# Tuning a nanobody against an Arcicella nucleotidyltransferase domain protein

The target, a nucleotidyltransferase domain-containing protein from Arcicella: MVDKAFIIKDFTETMKNHYGDRLSKIILYGSYARGDFNEESDIDFLVLLNDEEVRTSKEILNTYKLLYHLTLENNIEISLSAASQKKYELATKAFYRFIKNEGITVYE

The starting binder, a 121-residue nanobody: QVQLQESGGGLVQAGGSLRLSCAASGRGIIIFINGWYRQAPGKERELVATIDVDGSTKYADSVRGRFTIARDNAKNTVYLQMNSLNPEDTAVYYCNALIFDILLERLRLYWGQGTQVTVSS

Co-folded model of the target and the binder:
Amino acid sequence: MVDKAFIIKDFTETMKNHYGDRLSKIILYGSYARGDFNEESDIDFLVLLNDEEVRTSKEILNTYKLLYHLTLENNIEISLSAASQKKYELATKAFYRFIKNEGITVYE
Amino acid sequence: QVQLQESGGGLVQAGGSLRLSCAASGRGIIIFINGWYRQAPGKERELVATIDVDGSTKYADSVRGRFTIARDNAKNTVYLQMNSLNPEDTAVYYCNALIFDILLERLRLYWGQGTQVTVSS
């Protein structure tokens, strides 16, 4: 049985330890935010950083080992995306509008 | 959509060798970690080997010196060379890959379906 609350806590603590003051928010989105997930569903996180610019490749290079560990320990597929808080707030593209409508802030 | 396909499993005599392959399909992907895991009947899945994007590797103690993990980046394929096989190596072998999708800007772990390796004495 997947423990949603434990996974969110584990992910959040990992990101807080890694990013410190750079971490602005963590948003849960997708089926776990909507509540229509099943045992095959990913748990989707958007990590928002206080940086004015976020280079996706740099953030992935710095976090991929953490995600590998989290996914294996929790025996669930976890997806990670990262963005600037400021650019996320100003963005109009469909992906971010979708998250703004359905997402649940799990850290701020 | 990304898919992983294992191949190269089968029946082999003790002392023999076998090479497993795991190919990642998909466009616009970057692979950060490849791993091989195995599960024997009645046992938990265990780590066999990993290779990082920087080329660094890790091995389980039980396979160290006998198995080698290697990656061909041009083909998005990881290999497991298994030498000096013994019956205790009999298991279903699974590959995984931690993959960044450039278009979606999303990092996610994918698993293959597994390939059977049987080592007869």
């Amino acid at each position: 049985m997947v423990d949603k609350a434990f996974i969110i806590k584990d992910f959040t603590e990992t990101m807080k330890n890694h990013y410190g003051d750079r971490l602005s928010k963590i948003i849960l989105y997708g089926s776990y935010a909507r509540g229509d997930f099943n045992e095959e569903s990913d748990i989707d996180f958007l990590v928002l950083l206080n940086d004015e610019e976020v280079r996706t490749s740099k953030e992935i290079l710095n976090t991929y080992k953490l995600l590998y560990h989290l996914t294996l320990e929790n025996n669930i597929e976890i997806s990670l995306s990262a963005a600037s808080q400021k650019k996320y707030e100003l963005a109009t593209k469909a992906f971010y509008r979708f998250i703004k409508n359905e997402g649940i802030t799990v850290y701020e | 959509q990304v898919q992983l396909q294992e191949s190269g499993g089968g029946l082999v005599q003790a002392g023999g060798s076998l090479r497993l392959s795991c190919a990642a399909s998909g466009r616009g992907i970057i692979i950060f970690i490849n791993g091989w895991y195995r599960q024997a009947p009645g046992k938990e899945r265990e780590l066999v080997a990993t290779i990082d994007v920087d080329g660094s590797t890790k091995y389980a103690d039980s396979v160290r010196g006998r198995f080698t993990i290697a990656r061909d980046n041009a083909k998005n394929t990881v290999y497991l060379q298994m030498n000096s096989l013994n019956p205790e190596d009999t298991a279903v072998y699974y590959c995984n890959a931690l993959i960044f999708d450039i278009l979606l800007e999303r990092l996610r772990l994918y698993w293959g379906q597994g390939t059977q390796v049987t080592v007869s004495s």

The site centres on a helical stretch of the target, with hydrophobic I60, L61, L67 and L72, tyrosines Y64 and Y68, and charged K65. Nearby are the strand residue S79 and the acidic loop residues D42 and E77.

All structures and outcomes here are computed, and no experiment backs them. Each round changes one binder residue in the template, the best design so far. Numbering is sequential along each chain rather than following an antibody scheme.

## 1. I33M

Q: How does I33M in CDR1 affect predicted affinity?

A: It holds steady, and the template stays. Methionine rests against the target's Y64 and Y68 just as isoleucine does, so a longer, more flexible hydrophobic chain seems to do the same job.

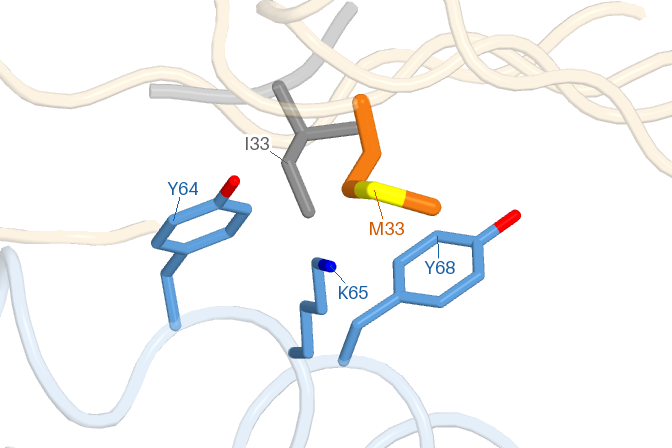
I33M beside target Y64, K65 and Y68, with the old side chain gray, the new one orange and the target's residues blue. Only one of the repeated predictions is pictured each time, with dashes for its possible hydrogen bonds; the text follows the consensus of the predictions, so the two can differ.

## 2. L98T

Q: Would L98T in CDR3 make the binder bind any differently?

A: Essentially no differently, the prediction says. Leucine lies against target Y64 and Y68, while the smaller, more polar threonine only grazes Y68. Binder T50 and N96 also lose their packing against Y68, though I33 picks up target K65. The thinner packing has no evident cost, but leucine stays.

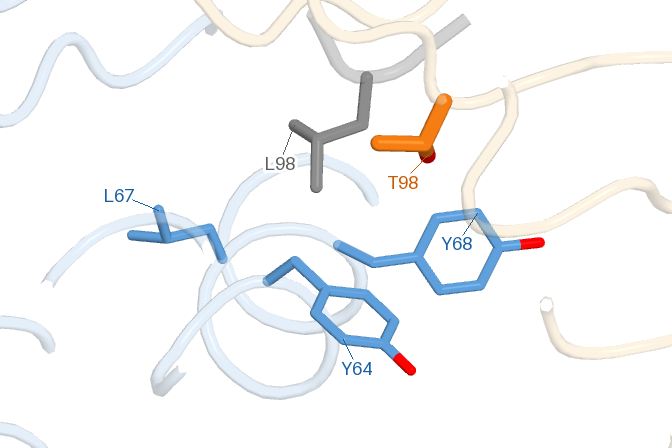
L98T with target Y64, L67 and Y68.

## 3. L109I

Q: Is predicted binding preserved, improved or reduced after L109I in CDR3?

A: Preserved. Isoleucine keeps leucine's contacts with target Y68, T71 and L72, and its backbone adds a hydrogen bond to E77. Either shape appears to suit this largely hydrophobic patch, and the template is unchanged.

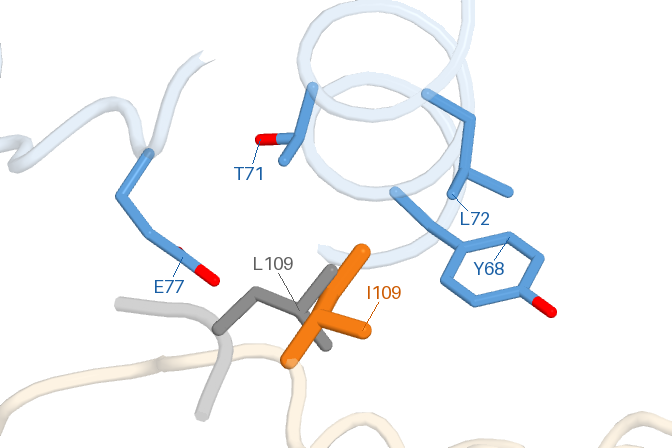
L109I with target Y68, T71, L72 and E77.

## 4. D52I

Q: What does D52I in CDR2 do to recognition of the target?

A: Predicted recognition looks essentially the same. Aspartate packs against and hydrogen-bonds to target Y64, and forms a salt bridge with K65. Isoleucine merely brushes both. Those polar bonds may be worth little overall, perhaps because water competes for them. D52 stays.

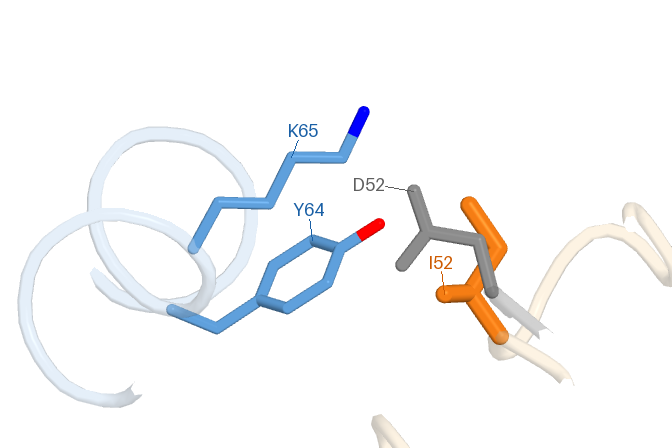
D52I with target Y64 and K65.

## 5. V53Y

Q: If built, would the CDR2 variant V53Y beat the template?

A: Probably not; they are predicted to be even. Valine hardly reaches target Y64, whereas the larger tyrosine settles against L61. Binder W111 also gains a hydrogen bond to target E77. The additions bring no clear benefit, so valine remains.

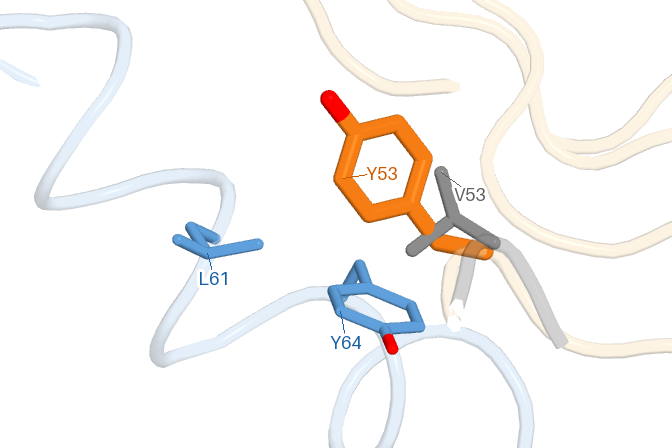
V53Y with target L61 and Y64.

## 6. L107Y

Q: How does L107Y in CDR3 alter the interaction?

A: The predicted interaction is diminished, and the change is dropped. Tyrosine keeps leucine's contacts with target I60, Y64 and L67 and adds a hydrogen bond to the I60 backbone. Binder R106 even gains a salt bridge with target D42. Lost contacts are not the explanation, so perhaps the rigid ring fits awkwardly here.

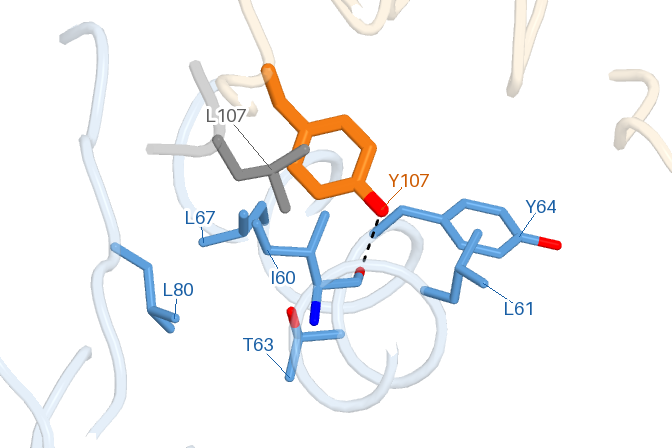
L107Y among target I60, Y64, L67 and L80.

## 7. I33V

Q: What happens to predicted affinity with I33V?

A: It stays level. Valine is a carbon shorter than isoleucine but still reaches target Y64 and Y68, while binder D52 stops packing against Y64. A little trimming seems tolerable, and the template keeps isoleucine.

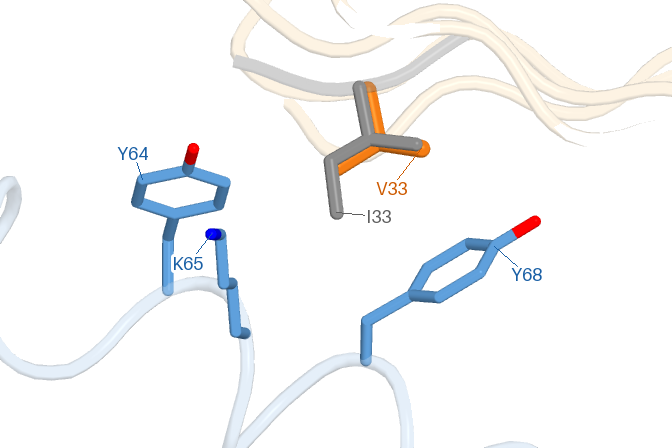
I33V with target Y64, K65 and Y68.

## 8. F32I

Q: Would F32I in CDR1 bind any differently from the template?

A: No, it is expected to bind about equally. Phenylalanine spans target I60, L61 and Y64, and isoleucine retains only Y64. Binder T50 and N96 also stop packing against target Y68. The ring looks dispensable, though this replacement gains nothing and is set aside.

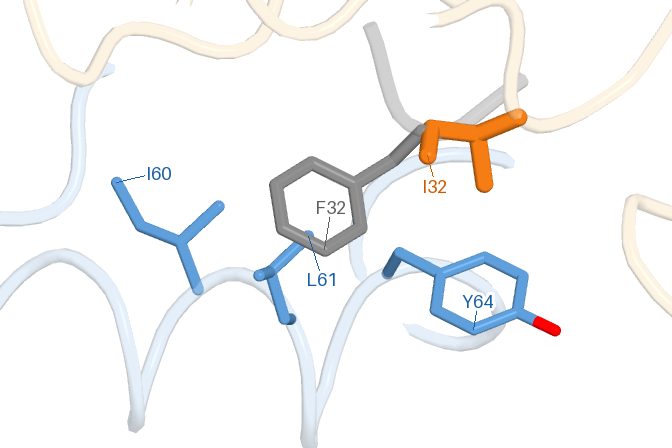
F32I with target I60, L61 and Y64.

## 9. D52V

Q: Does D52V preserve, improve or reduce binding?

A: It preserves it, by prediction. Valine leans on target Y64 but cannot make aspartate's hydrogen bond to it or the salt bridge to K65. As with isoleucine, the charge seems optional. The template stands.

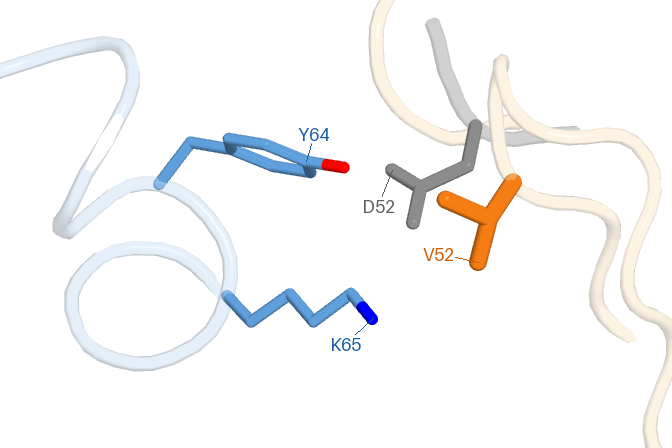
D52V with target Y64 and K65.

## 10. L107W

Q: How well does the binder recognise the target after L107W?

A: Predicted recognition suffers badly, so leucine stays. Tryptophan touches target T63 and L80 as well as leucine's partners I60, Y64 and L67. Touching more need not mean fitting better: with tyrosine costly and tryptophan costlier, this space probably has too little room for a large ring.

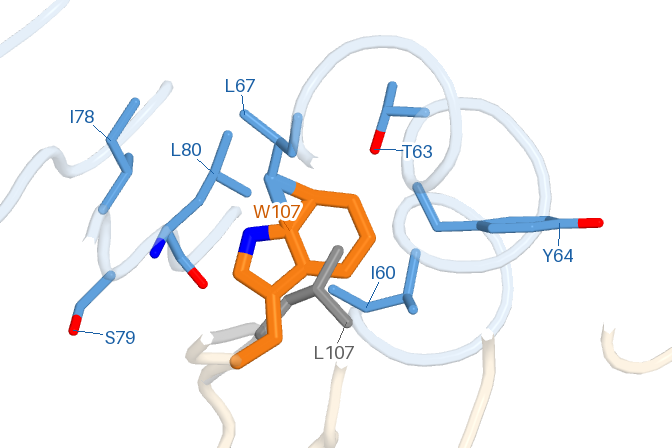
L107W among target I60, T63, Y64, L67 and L80.

## 11. L107M

Q: Would a binder built with L107M outdo the template?

A: Most likely yes, according to the prediction, and it becomes the new template. Methionine keeps leucine's contacts with target I60 and Y64 but gives up L67, while binder F100 gains target L61. A slim, unbranched chain may adapt to a space where rigid rings struggle.

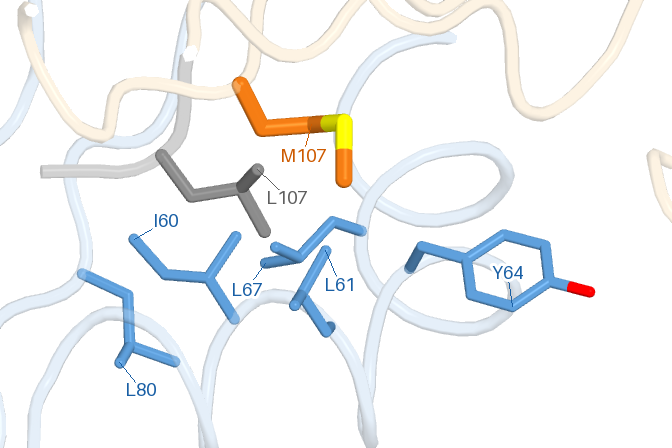
L107M among target I60, L61, Y64 and L67.

## 12. R108K

Q: What does R108K in CDR3 do to the interaction?

A: It leaves the predicted strength unaltered, and arginine stays. Arginine forms a salt bridge with target D42 and lies against E77, while lysine bridges to both. The binder also shifts, trading contacts elsewhere: its F32 gains target I60, for example, and its F100 loses L61. Either positive side chain seems to suit this acidic corner.

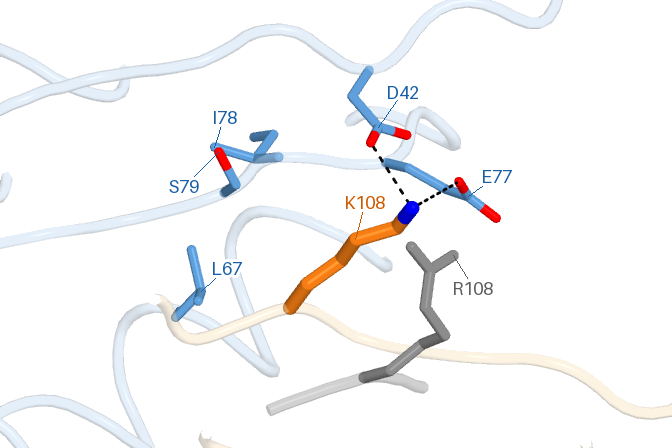
R108K with target D42, E77 and S79.

## 13. I33L

Q: How does predicted affinity respond to I33L?

A: It falls sharply, and the change is rejected. Leucine touches target Y64 and Y68, just like isoleucine. Binder F100 and E105 lose target L61 and S57 respectively, but that also happens harmlessly in round 12, so the contacts don't explain the drop. Methionine and valine are tolerated on the earlier template, which hints at a problem with leucine's particular shape.

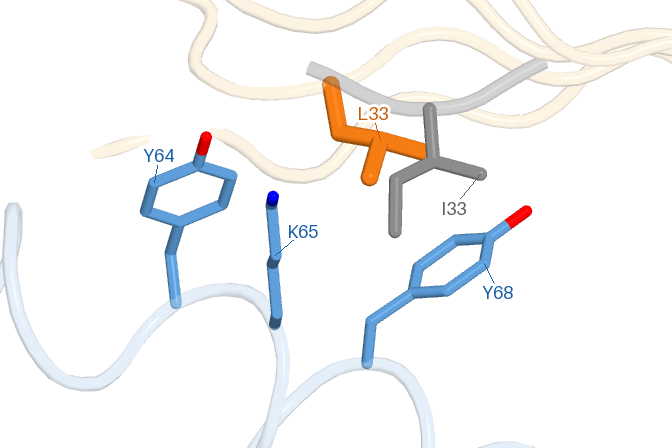
I33L with target Y64, K65 and Y68.

## 14. R106V

Q: Would R106V in CDR3 make any difference to binding?

A: Yes, it is predicted to bind more strongly, and it joins L107M in the template. Arginine has no stable target contact at this stage, whereas valine meets target F95. The binder shifts, bringing its F32, Y37 and L98 against target I60, L72 and L67 respectively, while losing some contacts through F100, E105 and L109. Replacing a long, unpaired charge with a compact hydrophobic group may help the loop settle.

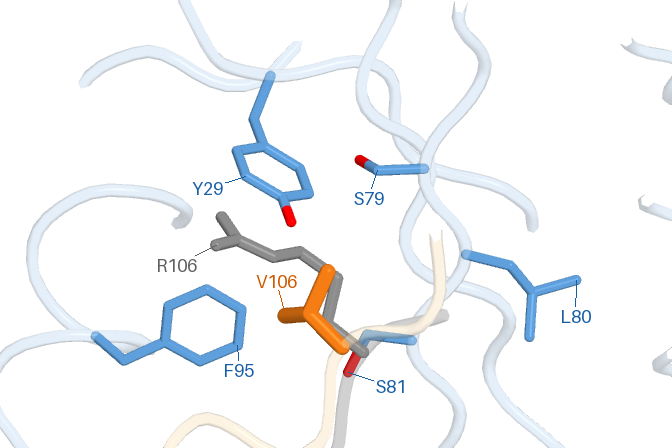
R106V near target S79, L80, S81 and F95, with the old binder laid onto the new pose.

## 15. L109D

Q: Is binding preserved, improved or reduced with L109D?

A: Reduced, in the model, so leucine is kept. Aspartate holds on to target T71 but loses Y68 and L72, and it puts a negative charge beside E77. Binder W111 loses target L72 too. Repulsion and lost hydrophobic packing probably both contribute, which fits with isoleucine being acceptable here.

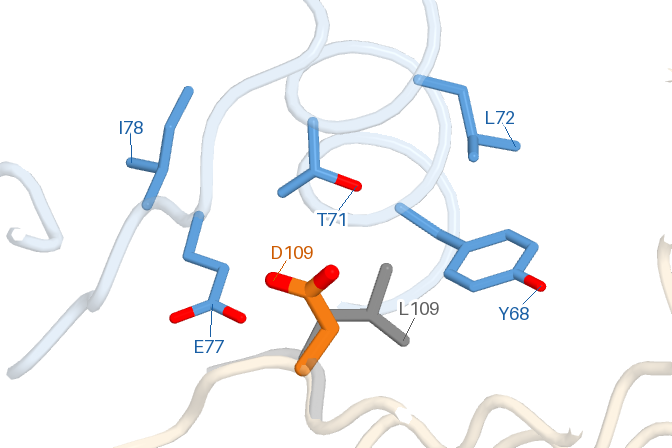
L109D with target Y68, T71, L72 and E77.

## 16. F32L

Q: What effect does F32L have on recognition?

A: Predicted recognition improves, and the change enters the template. Leucine touches target I60 and Y64, as phenylalanine now does, and binder D52 stops packing against Y64. The contacts offer no clear reason for the gain. Leucine may simply fit more comfortably while still reaching I60, which isoleucine misses on the earlier template.

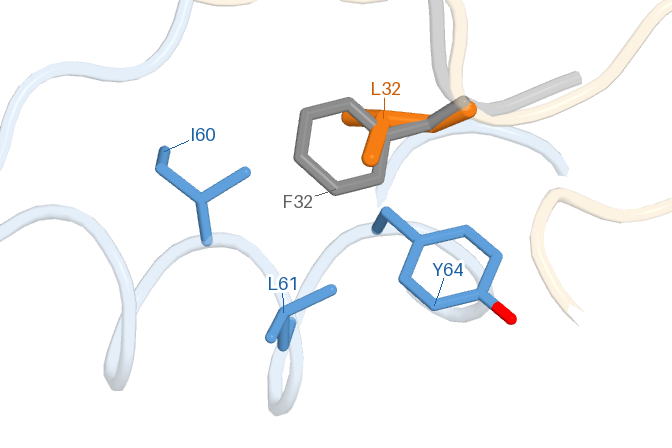
F32L with target I60, L61 and Y64.

## 17. L98F

Q: Assuming L98F were built, would it beat the template?

A: Probably not; it is predicted to fall far short, and leucine stays. Phenylalanine keeps leucine's contacts with target Y64, L67 and Y68. Around it, binder T50 and N96 lose packing against target Y68 and R108 against E77, while E105 and M107 find new partners. Threonine loses the same T50 and N96 packing without penalty, so crowding by the ring is the likelier cause.

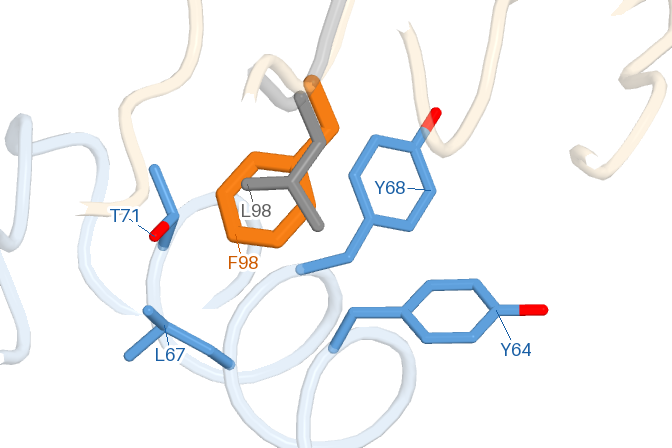
L98F with target Y64, L67, Y68 and T71.

## 18. D52E

Q: How does D52E alter the interaction with the target?

A: The predicted interaction is essentially unaltered. Glutamate is a carbon longer than aspartate but makes the same hydrogen bond to target Y64 and salt bridge with K65. The template keeps D52.

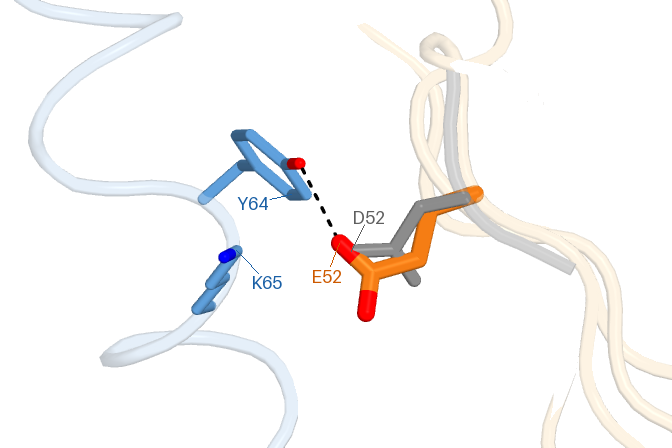
D52E with target Y64 and K65.

## What this target wants

The best design carries F32L, R106V and L107M. Its interface is modelled with confidence, and it is predicted to bind far better than the starting nanobody.

Its sequence: QVQLQESGGGLVQAGGSLRLSCAASGRGIIILINGWYRQAPGKERELVATIDVDGSTKYADSVRGRFTIARDNAKNTVYLQMNSLNPEDTAVYYCNALIFDILLEVMRLYWGQGTQVTVSS

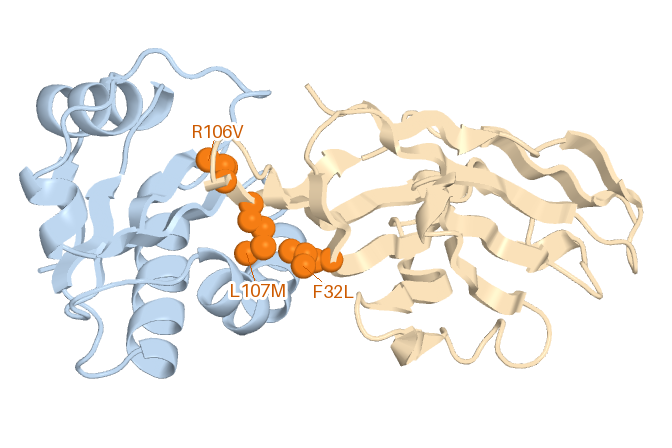
The final complex, with the target pale blue, the binder pale orange and the side chains that differ from the start as orange spheres.

The predictions favor moderately sized hydrophobic side chains along the target's helical face. Binder L32 and M107 cover target I60 and Y64, binder I33 and L98 meet Y64 and Y68, and binder L109 lies against Y68, T71 and L72. Leucine does best of those tried at 32, and flexible methionine at 107. Valine is preferred to arginine at 106, although its contact with target F95 does not persist in the final model.

Polar contacts surround this core. Binder Y37 and N96 hydrogen-bond to target Y68, and the backbones of binder E105 and M107 bond to target S81 and L80, though their importance is not tested directly. At binder position 108, arginine and lysine serve equally well beside the target's acidic D42 and E77. Position 52 accepts acidic or hydrophobic residues, and 53 accepts valine or tyrosine.

The predictions argue against aromatic rings at binder positions 98 and 107, a negative charge at 109, and leucine at 33. Overall, they seem to reward a side chain that fits its space more than one that touches more of the target.